# Side-chain replacements in a minibinder against serine O-acetyltransferase

The surface covered by the binder was a largely helical, hydrophobic patch near the amino terminus of the target sequence, with a few polar side chains among its methionines, leucines and aromatics. The target was serine O-acetyltransferase from an unclassified Curtobacterium, possibly a single domain of it. A 66-residue minibinder lay against the patch through its first and third helices.

Target sequence: MGMTAMIVDYRRVPVLGNLLRQFGYVLGFDCPASIEVGKRLTIEHRGVGTVLHPRVKIGDDVRIYHHVTIGRARLDGSYPGHTYIGDGAILCTGAVILTGTSDRHIGARAVIGANSVVTQDVPAGEVWAGNPAKKVSDRNWG

Starting binder: SEFAEKMADLFDFAEIIESGSMSIDELMDQALEYKAFFENAGGDSPEAQPLIAVLDEIYDMLKAAQ

Folding the sequences together gives this model.
Amino acid sequence: MGMTAMIVDYRRVPVLGNLLRQFGYVLGFDCPASIEVGKRLTIEHRGVGTVLHPRVKIGDDVRIYHHVTIGRARLDGSYPGHTYIGDGAILCTGAVILTGTSDRHIGARAVIGANSVVTQDVPAGEVWAGNPAKKVSDRNWG
Amino acid sequence: SEFAEKMADLFDFAEIIESGSMSIDELMDQALEYKAFFENAGGDSPEAQPLIAVLDEIYDMLKAAQ
């Protein structure tokens, strides 16, 4: 089991979780203890540069690449709503998902293209890309 | 306990690595010393195994950076 997988799996173990999270900062990987994670999460390239805000909820069979930011949209100190990543979704390298004060939904099996900036909900099974991200196709594979 | 005190020392080690205040050779030596401690003190225990795995990965990353 690699370091990134251990950071996620042990995130809520007292003392150990905080220590592992600190070692994650060496990679530029930040996974708060508060996030919810389903089964079979895949984090590619050890999650180098991947940062999650504390109100992220990840479903089953999600794939997250390196340099992915799941962050808040507002700079005024308000807490973000929850960010939901649906089952089987793929977050490609450099994707940015911004959540304001309302919840953000990335639908099941959605694909967020490389270096895209998502500022609205993404329906299940759709492929979105660009800044701001827009639908570019339907996902017609697995 | 000595195990708990050594875990606490690892918080400082993580900060030292992040800051870059110690040479790569020194960091590699420290990673091996911590690993040896947890291998001897905890072996296959669920408390020690994650720490040993992380220290192995830190060592490999430091070696690659040379």

All structures and binding effects described here were predicted by computation, and none was measured. Each mutant was made from, and compared with, the best design up to that point, called the incumbent. Every replacement was in the binder.

## 1. Positions 14 and 57

The first mutant changed alanine 14 to arginine and glutamate 57 to valine. Ala14, in the first helix, had rested on target Gln22 and Phe23. Glu57, in the third, had packed against target Met3 and Arg46, hydrogen-bonding to the backbone of the former and forming a salt bridge with the latter.

The pair brought a predicted loss, and no reliable binding pose emerged. Arginine may have been too large for its site, while valine could form neither polar link.

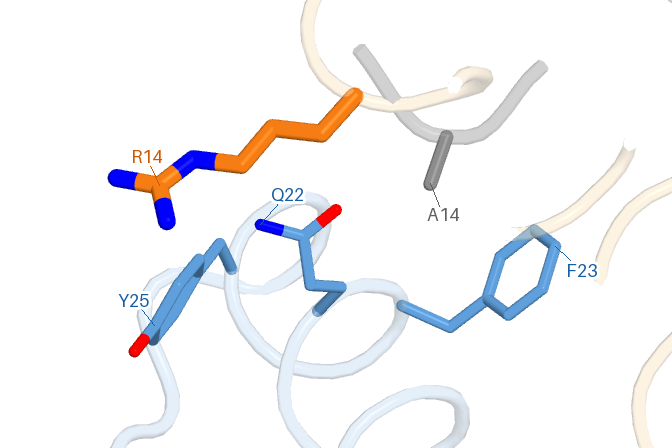
Alanine 14 to arginine, overlaid on the earlier pose, with the old side chain gray, the new one orange and target Gln22, Phe23 and Tyr25 blue. Throughout, dashed lines are the polar contacts of just the one model drawn; a bond that most other predictions lack is treated as absent in the text.

## 2. Position 50

Next came proline 50 to valine. The proline, in the third helix, had touched target Tyr10 and Leu16.

A large predicted gain made this mutant the incumbent. Val50 kept both contacts and added target Met6 and Leu20, although binder Val54 gave up Leu20. The branched side chain probably filled this hydrophobic hollow better, and it also restored a backbone amide hydrogen to the helix.

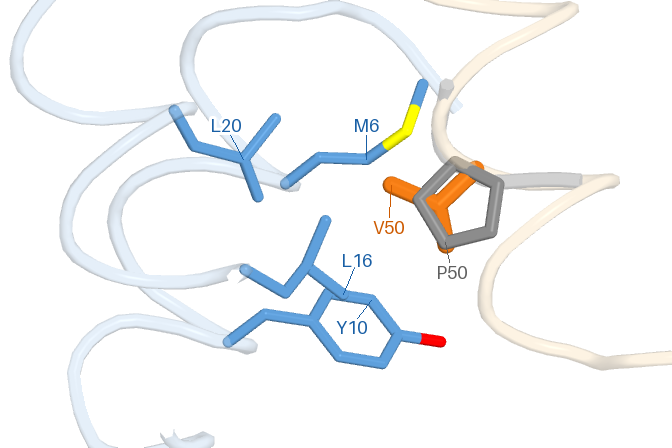
Proline 50 to valine among target Met6, Tyr10, Leu16 and Leu20.

## 3. Positions 11 and 50

This mutant combined phenylalanine 11 to histidine with valine 50 to tryptophan. Phe11 had lain against target Asn18 and Leu19, with a backbone hydrogen bond to Gln22, while Val50 occupied the hollow.

The predicted loss was large, and the binder could not be placed with confidence. Tryptophan may have overfilled the hollow, or histidine may have been too polar beside target Leu19.

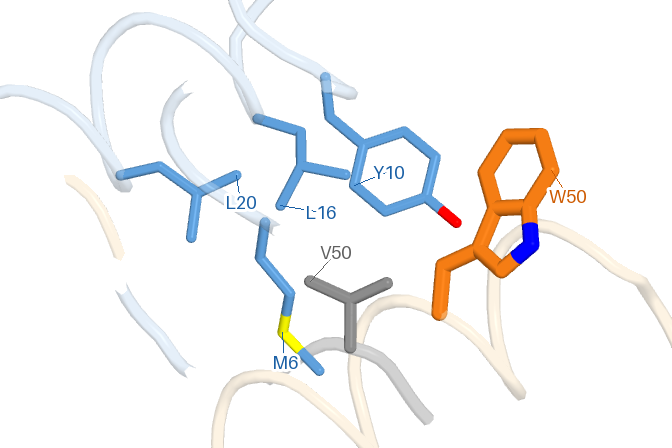
Valine 50 to tryptophan among target Met6, Tyr10, Leu16 and Leu20.

## 4. Positions 15 and 51

Here the replacements were glutamate 15 to aspartate and leucine 51 to phenylalanine. Glu15 had only grazed target Gln22, whereas Leu51 had packed against target Leu16.

Together they caused a large predicted loss and left the pose uncertain. A rigid ring might have crowded target Leu16, but aspartate's weaker helix propensity could also have contributed.

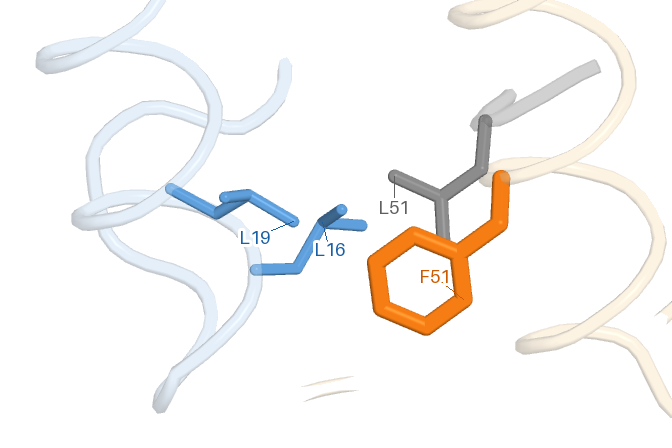
Leucine 51 to phenylalanine near target Leu16 and Leu19.

## 5. Position 61

The replacement of methionine 61 to glutamate altered a residue late in the third helix that had rested on target Leu27.

A large predicted loss followed. Glu61 formed a salt bridge with target Arg46 but left Leu27. Binder Ile58 also lost target Met3, while binder Val54 regained target Leu20. The ion pair apparently could not repay the lost hydrophobic packing.

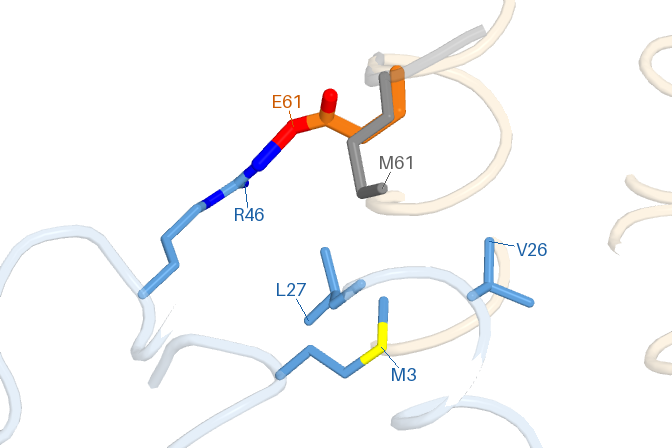
Methionine 61 to glutamate near target Met3, Val26, Leu27 and Arg46.

## 6. Position 7

In the first helix, methionine 7 to phenylalanine replaced a side chain that had touched target Leu16 and Leu19.

The result was a predicted loss. Phe7 kept both partners and reached target Val15, as did binder Phe11, so the contacts did not explain the outcome. Flexible methionine may simply have fitted with less strain.

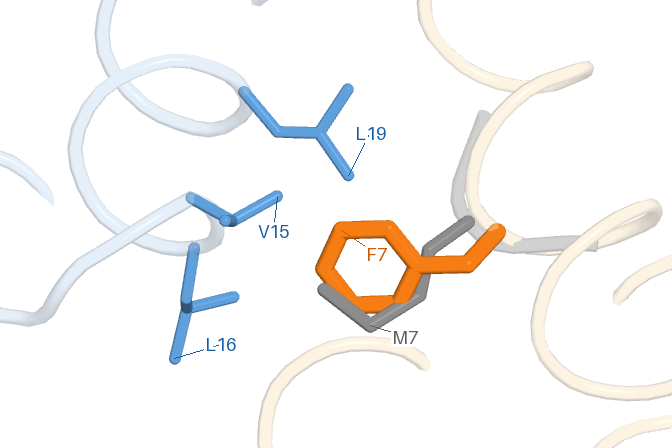
Methionine 7 to phenylalanine beside target Val15, Leu16 and Leu19.

## 7. Position 14

This mutant carried only alanine 14 to lysine, where the alanine's methyl group had met target Gln22 and Phe23.

It suffered a large predicted loss, with no dependable pose. A long, charged side chain seemed ill suited to this close approach of helices, consistent with the arginine in mutant 1.

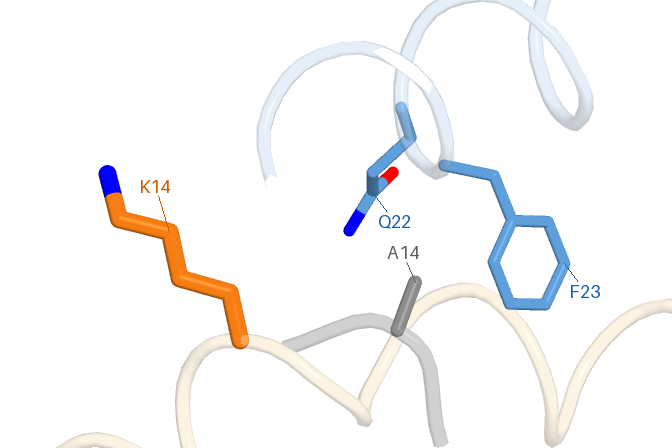
Alanine 14 to lysine, overlaid on the earlier pose, beside target Gln22 and Phe23.

## 8. Position 61

With methionine 61 to asparagine, a short, neutral amide replaced the side chain packed against target Leu27.

The predicted loss was large. Asn61 hydrogen-bonded to target Arg46 and abandoned Leu27. Since charged and neutral replacements both fared poorly, the missing nonpolar contact was the likelier cause.

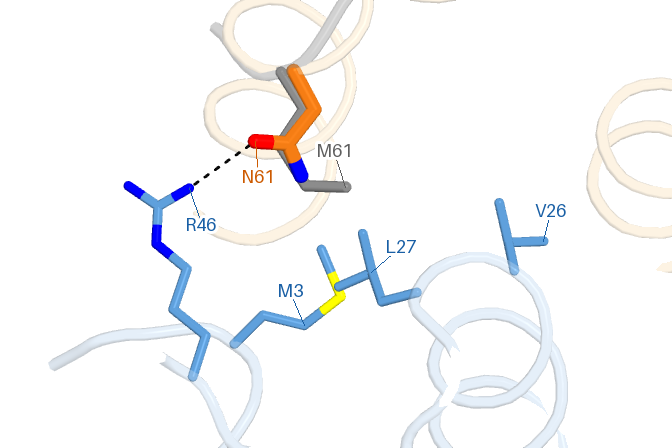
Methionine 61 to asparagine near target Met3, Val26, Leu27 and Arg46.

## 9. Positions 47 and 50

Glutamate 47 to glutamine was paired with valine 50 to proline. Glu47 had brushed target Leu16, and Val50 had touched target Met6, Tyr10, Leu16 and Leu20.

This combination gave a large predicted loss. Gln47 settled against Leu16 and binder Val54 recovered Leu20, but Pro50 held only Met6 and Tyr10. Given mutant 2, the return of proline was probably the main cause.

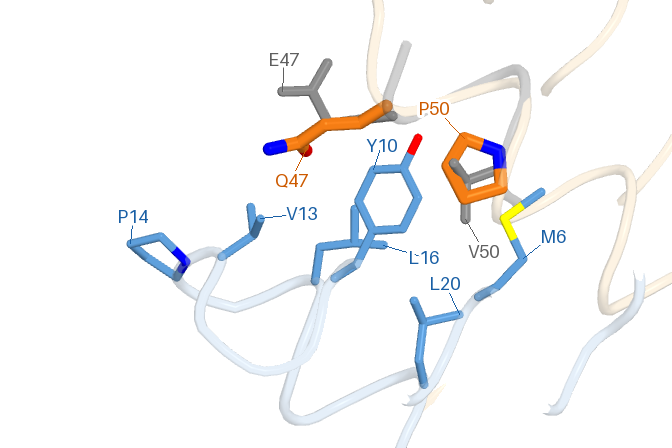
Valine 50 to proline and glutamate 47 to glutamine near target Met6, Tyr10, Leu16 and Leu20.

## 10. Positions 50 and 54

Two replacements fell a helical turn apart, valine 50 to alanine and valine 54 to asparagine. Val50 had filled the hollow, and Val54 had lain on target Met3 and Phe23.

No trustworthy pose was found, and the predicted loss was large. Shrinking one side chain and making the other polar presumably weakened the hydrophobic face, though their shares could not be separated.

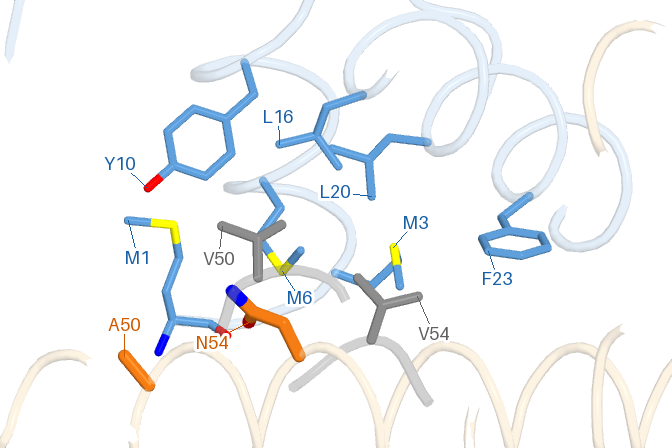
Valine 50 to alanine and valine 54 to asparagine near target Met3, Met6, Tyr10, Leu16, Leu20 and Phe23.

## 11. Position 10

The exchange of isomers in leucine 10 to isoleucine affected a first-helix residue packed against target Leu19 and Phe23.

It produced a large predicted loss and an unresolved pose. Size and hydrophobicity were essentially unchanged, so branching next to the backbone may have disturbed the packing or the helix.

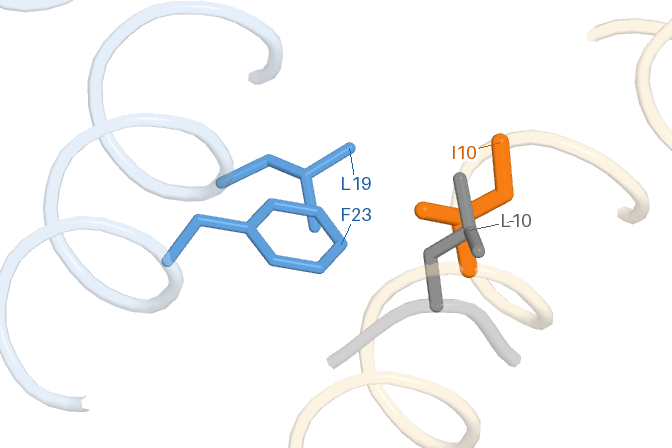
Leucine 10 to isoleucine beside target Leu19 and Phe23.

## 12. Positions 46 and 53

The third helix received proline 46 to glutamate and alanine 53 to valine. Pro46 had made no lasting target contact, and Ala53 had touched target Met6.

A predicted gain established a new incumbent carrying both. Glu46 packed against target Tyr10 and hydrogen-bonded to it, while Val53 stayed on Met6. Binder Glu57 exchanged its packing on target Arg46 for Gly2. Either the new hydrogen bond or fuller coverage of Met6 could have been responsible.

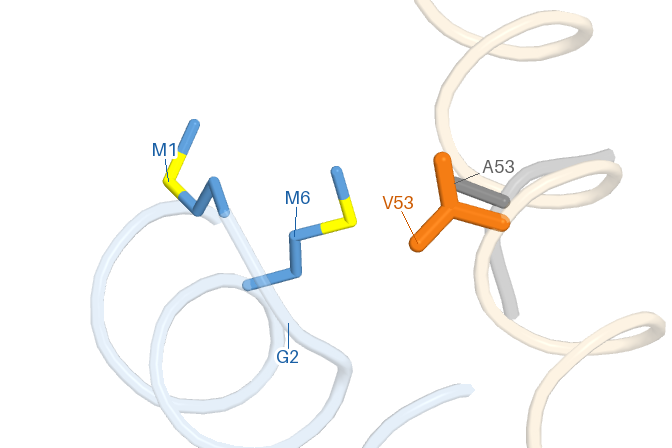
Alanine 53 to valine near target Met1, Gly2 and Met6.

## 13. Positions 16 and 18

The first helix received isoleucine 16 to serine and glutamate 18 to glutamine. Ile16 had lacked a steady target partner, and Glu18 had only skimmed target Gln22, Tyr25 and Val26.

The mutant showed a predicted gain and became the incumbent. Gln18 packed against Tyr25, while Ser16 stayed clear of the target. A neutral amide may have lain more easily on the aromatic ring, although an indirect effect of serine could not be excluded.

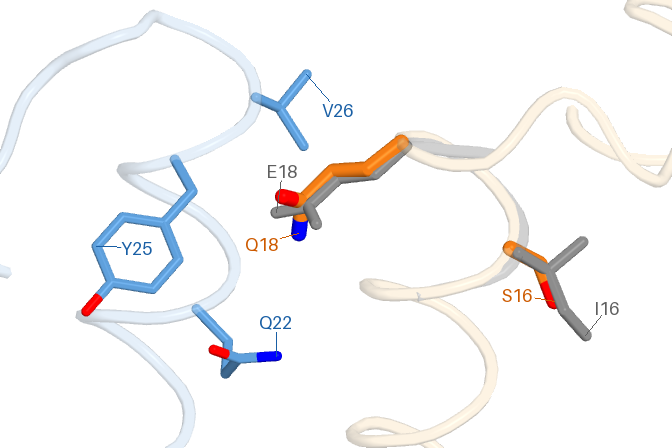
Isoleucine 16 to serine and glutamate 18 to glutamine, with target Gln22, Tyr25 and Val26.

## 14. Positions 10 and 53

Leucine 10 to valine accompanied valine 53 to isoleucine. Leu10 had touched target Leu19 and Phe23, and Val53 had touched target Met6.

The outcome was a predicted loss. Both positions kept their partners, binder Gln18 gained hydrogen bonds to target Gln22, and binder Leu51 reached target Leu19, so the contacts offered no explanation. Valine branches as the isoleucine in mutant 11 did, which suggested position 10 as the cause without isolating it.

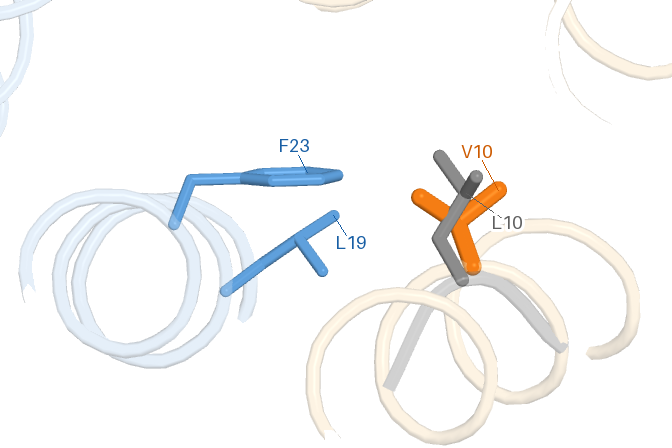
Leucine 10 to valine beside target Leu19 and Phe23.

## 15. Positions 10 and 14

Leucine 10 to methionine was combined with alanine 14 to valine. Both original residues had touched target Phe23, with Leu10 also on target Leu19 and Ala14 on target Gln22.

Predicted binding was essentially unchanged, and the incumbent stood. Both positions retained their contacts, though binder Gln18 left target Tyr25. Unbranched methionine and compact, uncharged valine appeared tolerable, unless opposing effects cancelled.

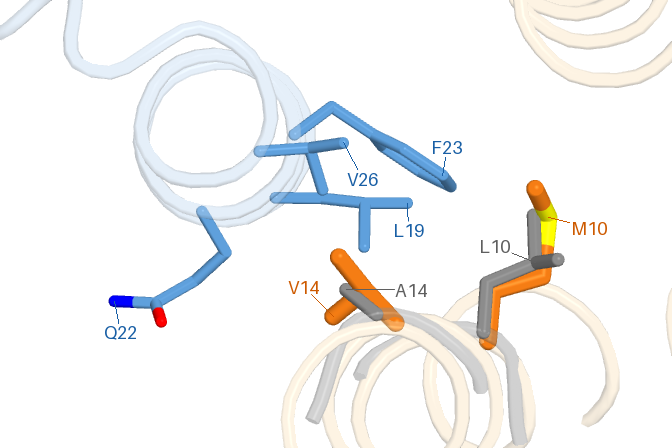
Leucine 10 to methionine and alanine 14 to valine near target Leu19, Gln22, Phe23 and Val26.

## 16. Positions 51 and 57

This mutant joined leucine 51 to lysine with glutamate 57 to isoleucine. Leu51 had rested on target Leu16, while Glu57 had packed against target Gly2 and Met3 and hydrogen-bonded to the Met3 backbone.

The predicted loss was large, with no credible pose. Lysine put a charge at a nonpolar contact and isoleucine removed a hydrogen-bond acceptor, either of which might have sufficed.

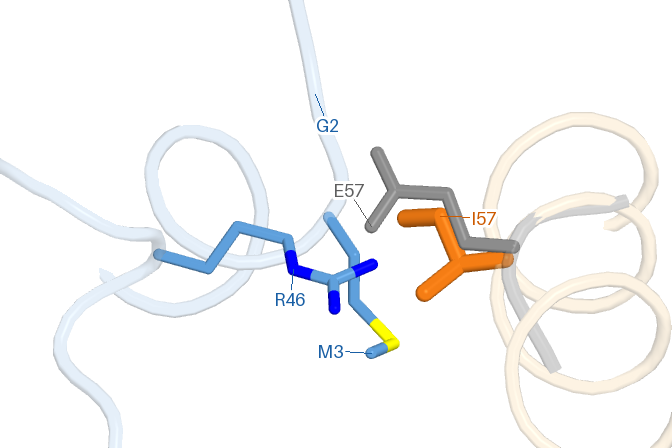
Glutamate 57 to isoleucine, overlaid on the earlier pose, near target Gly2, Met3 and Arg46.

## The best design and the preferences of the target

Mutant 13 was the best design overall, with a confidently modelled interface and a large predicted gain over the start. It carried isoleucine 16 to serine, glutamate 18 to glutamine, proline 46 to glutamate, proline 50 to valine and alanine 53 to valine.

Final binder: SEFAEKMADLFDFAESIQSGSMSIDELMDQALEYKAFFENAGGDSEEAQVLIVVLDEIYDMLKAAQ

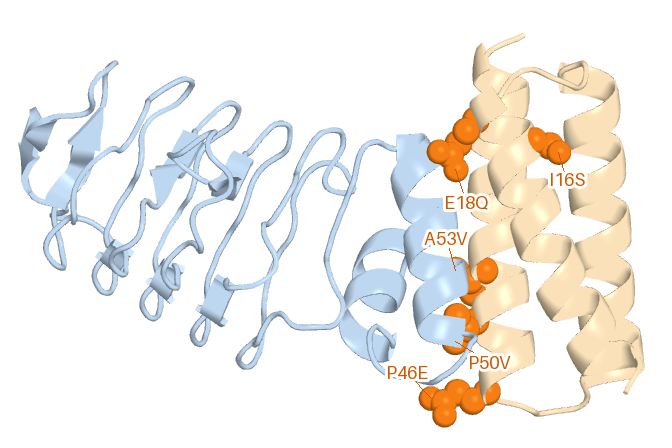
The final complex, with the target pale blue, the binder pale orange and side chains differing from the start as orange spheres.

The predictions favored a closely fitted hydrophobic face. In the binder's third helix, this meant Val50 in the hollow between target Met6, Tyr10, Leu16 and Leu20, and Met61 on target Leu27. Binder Leu51, Val53, Val54 and Ile58 completed that face, though none was tested alone. In the first helix, the predictions favored Met7 near target Leu16, leucine or perhaps methionine at position 10 against target Leu19 and Phe23, and a small nonpolar residue at 14. Binder Phe11, Phe13 and Ile17 supplied further packing.

Polar side chains appeared to suit the margins, on the evidence of paired replacements only: binder Glu46 at target Tyr10, binder Gln18 at target Tyr25, and binder Glu57 at the target Met3 backbone. The predictions disfavored proline at binder position 50, phenylalanine at 7, branching next to the backbone at 10, long charged side chains at 14, and trading the hydrophobic contact at 61 for a polar link to target Arg46.